Biochemist: The target is large ribosomal subunit protein uL23 from Thermoplasma acidophilum: MKGDIIISPLSTEKTALMAEKENKLTLMVRRDANREMIKKEVEERFGVKVEGINVMITKKGKKAIVKLAKEYSAEEIAERIGVF

The starting design is a 94-residue minibinder: SLENKPVEVIMPDGDSMLFTLKQLKKLIKRAPKEDQEFRNFLLDLFFIAVEEYEEDEEDPYPPVYFVKDVSEEYRESFKKVKKILKKIVKEDNQ

Where do they meet?

Structural biologist: The target offers a nonpolar patch, including M18, M56, I57 and I65, bordered by the positive K14, K24, R35, K59, K60 and K63. The binder covers it mainly with helix 2, strand 3 and nearby loops. Every structure and outcome we discuss is computed, not measured.

Biochemist: If we introduce D44A, E54D and E55D in helix 2, should we expect improvement?

Structural biologist: No, expect a steep decline. Alanine cannot keep D44's salt bridge to target K24 or its hydrogen bond to N54. E54D shortens the acid paired with target K14, while E55 starts with little contact. The mutant has no reliable pose, so any blame is inference.

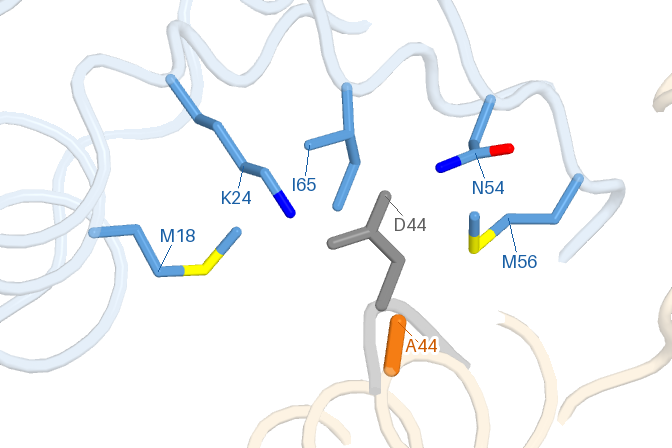
D44A near target K24, N54 and I65, with the old side chain gray, the new one orange and target residues blue. Only one of the repeated predictions is pictured each time, with dashes for its possible hydrogen bonds; only those that persist from model to model count as bonds in the text.

Biochemist: Is the F41Y, F47L, D59E and F66R mutant worth pursuing?

Structural biologist: No, predicted binding is far worse, with no dependable placement. Originally F41 rests against target N54 and M56, F47 against M18 and F66 against I57, while D59 pairs with target K59. Changing three phenylalanines together may spoil the nonpolar fit.

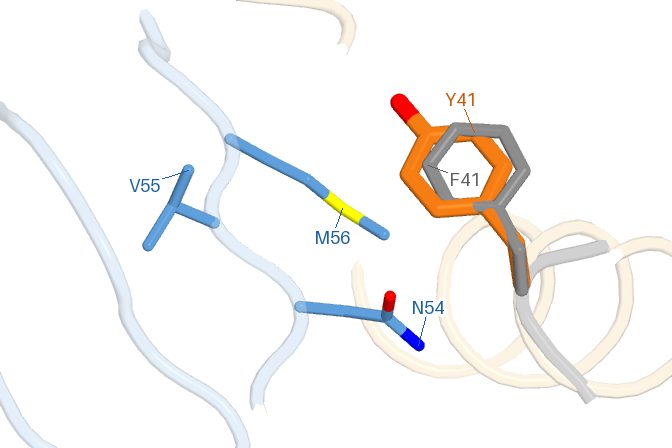
F41Y beside target N54, V55 and M56.

Biochemist: How do N40D, K68P and D69E change binding?

Structural biologist: They boost predicted binding, giving a new running best. On helix 2, D40 turns a hydrogen bond with target K24 into a salt bridge, despite the target's negative E22 nearby. In the loop, P68 nestles against target V55 and I57, where lysine has no steady partner. E69 adds a hydrogen bond to target R35's backbone. Any of these could contribute.

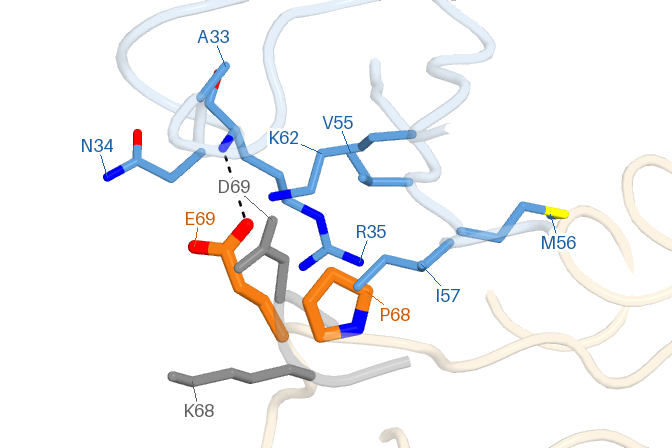
D69E and K68P near target N34, R35, V55 and I57.

Biochemist: Building on that, should D40E, D44A and P68K help?

Structural biologist: No, expect a large drop. E40 reaches target K24 and K67, but A44 only leans on target N54, without aspartate's polar bonds, and K68 gives up proline's packing. Those losses apparently outweigh the gains.

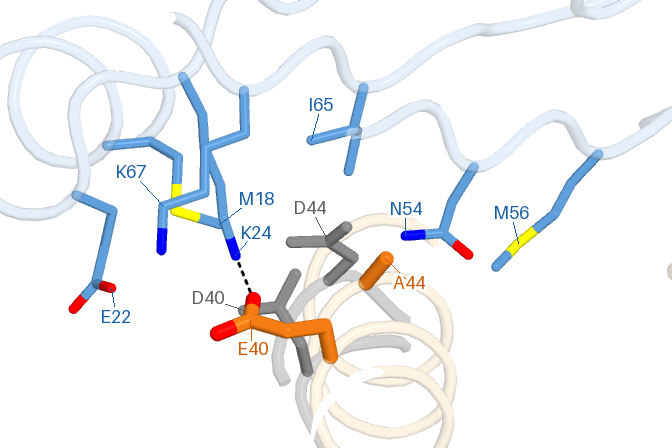
D44A and D40E near target K24, N54 and K67.

Biochemist: Is F47L with E52P, D56N and V64K promising?

Structural biologist: No, it is predicted to bind far worse, and its pose is uncertain. E52 normally hydrogen-bonds to target T58 and pairs with K63. Proline removes that acid and may distort helix 2, while F47L removes the ring against target M18. Binder D56 and V64 have little contact to lose.

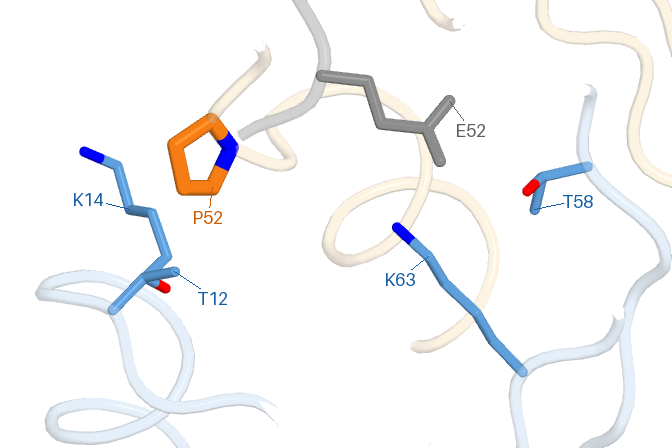
E52P laid onto the earlier pose, near target T58 and K63.

Biochemist: What do D44P, F47H and E55K do?

Structural biologist: They sharply erode predicted binding, leaving no trustworthy pose. Plausibly, proline disturbs helix 2 while forfeiting the bonds to target K24 and N54. Histidine is a more polar neighbor for target M18, and K55 reverses a charge paired with target K60.

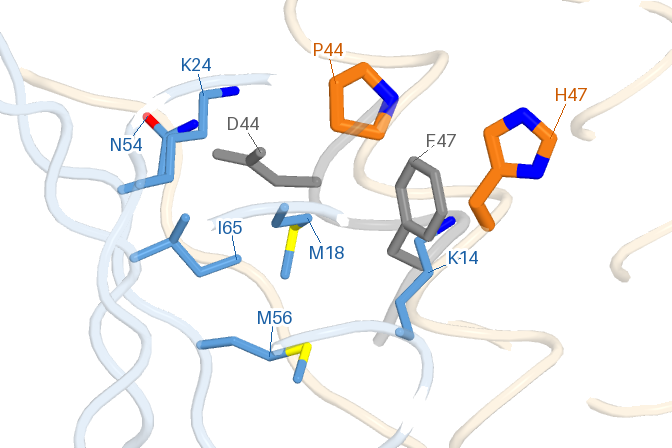
D44P and F47H near target M18, K24 and N54.

Biochemist: Should we expect a gain from V50I, D56E and P68E?

Structural biologist: No, expect a decline. I50 still touches target K14, and E56 gains salt bridges to target K59 and K60. E68 bonds to target V55's backbone and pairs with K62. Binder Y65 does lose target M56, but these contacts don't clearly explain the result.

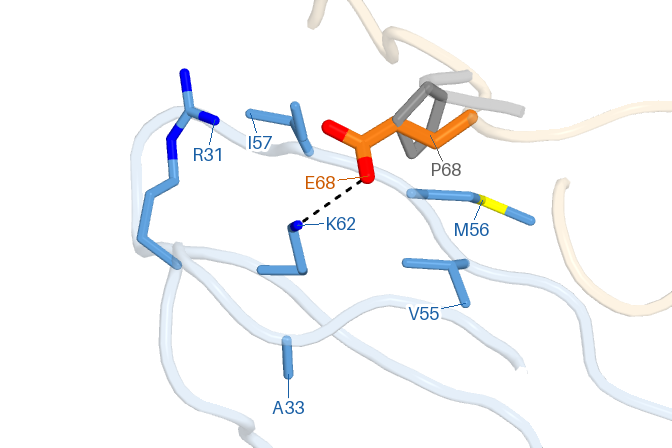
P68E near target V55, I57 and K62.

Biochemist: Does the D40Q, D56E and K87E mutant merit pursuing?

Structural biologist: No, modelled binding is weaker. Q40 trades the salt bridge to target K24 for a hydrogen bond, and binder D44, Y65 and E69 each lose a contact. E56's pairing with target K59 seemingly cannot compensate. Position 87, on helix 3, has no steady contact either way.

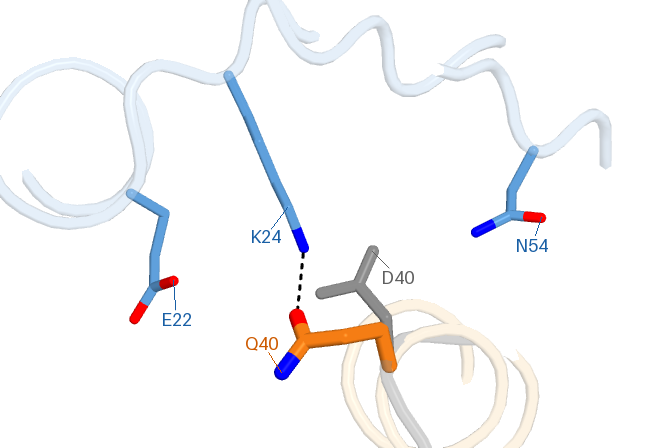
D40Q near target E22, K24 and N54.

Biochemist: Briefly, what is the effect of L2K, R39A, F47E and K83E?

Structural biologist: Predicted binding falls steeply. Only position 47 touches the target, and glutamate there leaves target M18 to pair with K14. The binder shifts, separating D40 from target K24 and F41 from target M56. A salt bridge seems a poor substitute for the ring's packing.

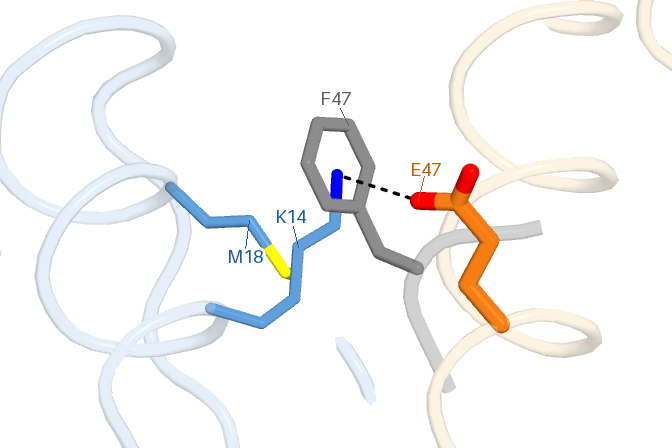
F47E beside target K14 and M18.

Biochemist: Would D44T, D56Y, Y65S and E69H improve the binder?

Structural biologist: No, expect much weaker binding. Threonine lacks the charge for target K24, serine lacks the ring covering target M56 and T58, and histidine replaces an acid beside target R35. These are only likely costs, since no convincing pose emerges.

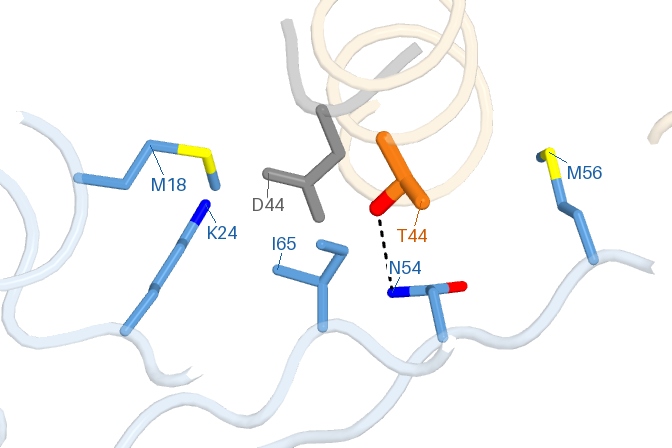
D44T near target K24, N54 and I65.

Biochemist: Is F47Y with I48R, V64L and F66A worth taking further?

Structural biologist: No, computed binding is far poorer, and the new contacts are uncertain. I48R puts a charge where isoleucine meets target I65, F66A strips the ring from target I57, and F47Y adds a hydroxyl near target M18. Each could disturb nonpolar packing.

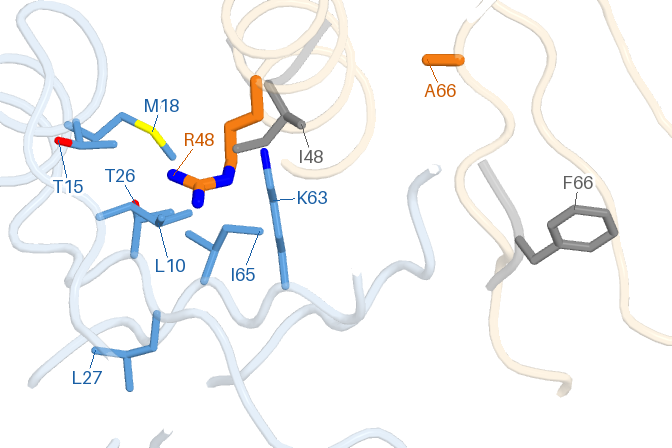
I48R and F66A laid onto the earlier pose, with target M18, K63 and I65.

Biochemist: How do D40P, L45E and F66Y affect things?

Structural biologist: They severely weaken predicted binding, with no settled pose. Proline removes the acid facing target K24, and L45E puts a charge against target M56, probably an expensive place to shed water. Tyrosine's own effect beside target I57 can't be separated.

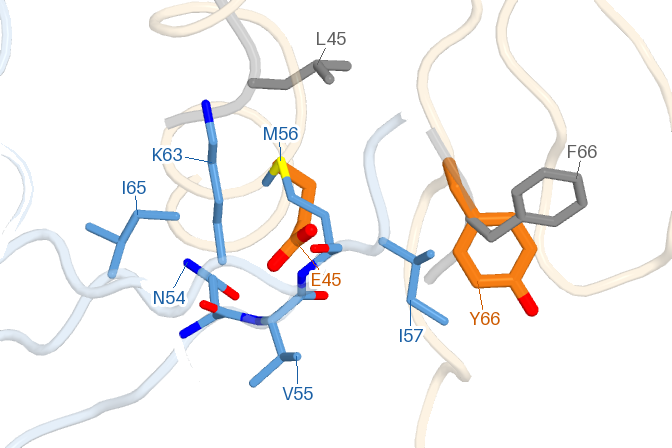
F66Y and L45E laid onto the earlier pose, near target M56 and I57.

Biochemist: If we introduce K22R, F46R, P63D and F66L, should binding improve?

Structural biologist: Yes, improvement is expected, and this becomes the running best. On strand 3, L66 lies against target M56 and T58, giving up phenylalanine's packing and backbone bond with target I57. D63 grazes target K59, and neither arginine makes steady contact. Elsewhere, binder F47, E55 and Y65 gain target T15, K63 and K59 respectively, while F41 and Y65 lose M56. No single swap clearly earns the credit.

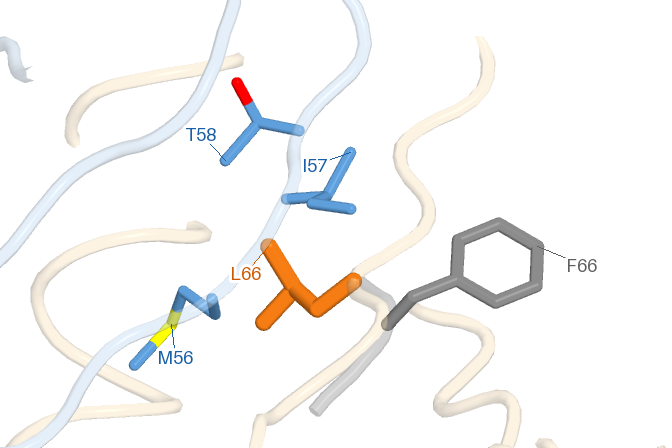
F66L beside target M56, I57 and T58.

Biochemist: From there, are F47V, P68K and E69D worth adding?

Structural biologist: No, predicted binding is far worse. F47 now spans target K14, T15, M18 and I65, whereas valine reaches only M18. K68 merely brushes target N54. The shorter D69 loses glutamate's bonds to target R35 and V55, and the binder shifts. Reach may matter at both 47 and 69.

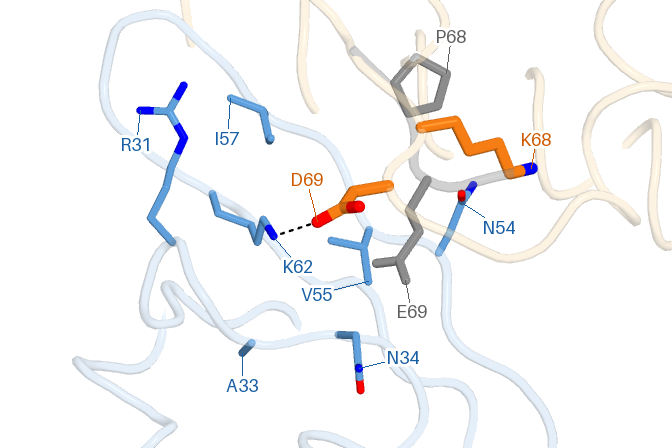
E69D and P68K near target N34, N54 and V55.

Biochemist: What happens with E34K, L66H and Y74F?

Structural biologist: Predicted binding strengthens, making this the running best. H66 exchanges leucine's contacts for packing and a backbone hydrogen bond with target I57, a bond that needs no particular side chain. Binder F41 regains target M56, and D56 and D63 pair with target K59, although V50, E51 and E55 lose contacts. Positions 34, in a loop, and 74, on helix 3, lack steady contacts, so H66 is a plausible but unproven cause.

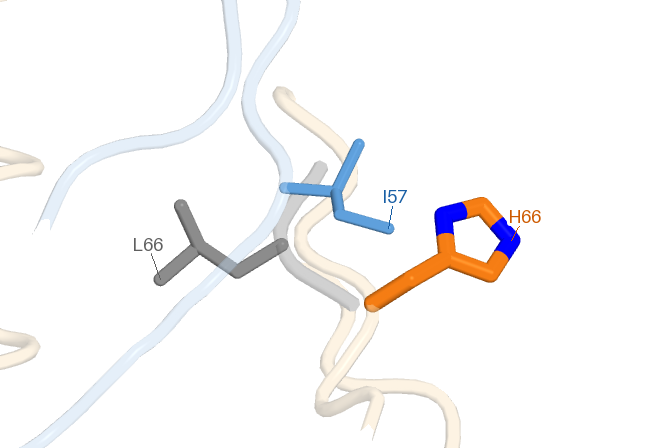
L66H beside target I57, with the old binder laid onto the new pose.

Biochemist: Should N4D, F47L, H66F and P68E improve on that?

Structural biologist: No, expect a large decline. L47 keeps target K14 and M18 but loses T15, T26 and I65. E68 trades proline's contact with target V55 for I57 and a salt bridge to K62. F66 preserves histidine's contacts, and D4 makes no steady ones, so suspicion falls on 47 and 68.

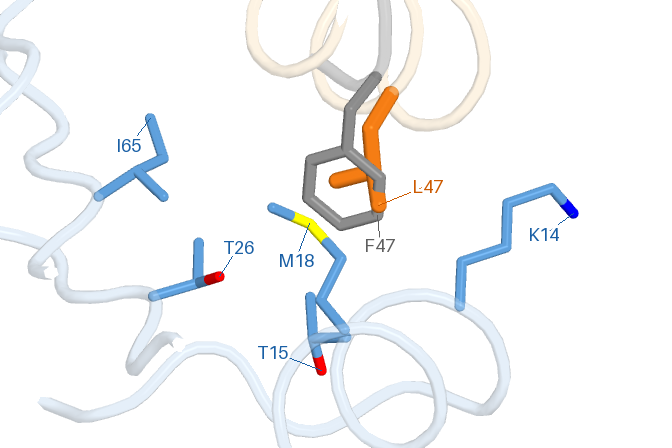
F47L among target K14, T15, M18, T26 and I65.

Biochemist: Which design comes out best overall?

Structural biologist: The one carrying K22R, E34K, N40D, F46R, P63D, F66H, K68P, D69E and Y74F. Its modelled interface is confident, and its predicted binding far exceeds the start's: SLENKPVEVIMPDGDSMLFTLRQLKKLIKRAPKKDQEFRDFLLDLRFIAVEEYEEDEEDPYPDVYHVPEVSEEFRESFKKVKKILKKIVKEDNQ

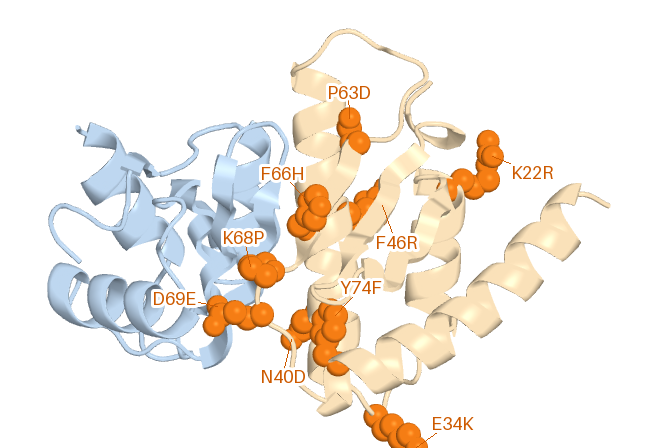
The whole final complex, target pale blue and binder pale orange, with side chains that differ from the start as orange spheres.

Biochemist: So what does this target want from a binder?

Structural biologist: The predictions favor a nonpolar center edged with acids, though the swaps come in groups, so individual roles are inferred. On helix 2, they favor F41 and L45 against target M56, I48 against target I65, and especially F47 across target T15, M18 and I65, with D44 bonded to target K24 and N54. Every mutant replacing D44 or F47 fares far worse.

Around that center, binder E51 hydrogen-bonds to target T12, while E52, E54, E55, D56 and D63 meet target lysines. Strand 3 and the following loop supply Y65 against target T58, a backbone bond from 66 to target I57, proline at 68 against target V55, and glutamate at 69 beside target R35. Position 66 accommodates phenylalanine, leucine or histidine.

The predictions argue against prolines in helix 2, charges at binder positions 45, 47 and 48, and giving up close packing just to add a salt bridge.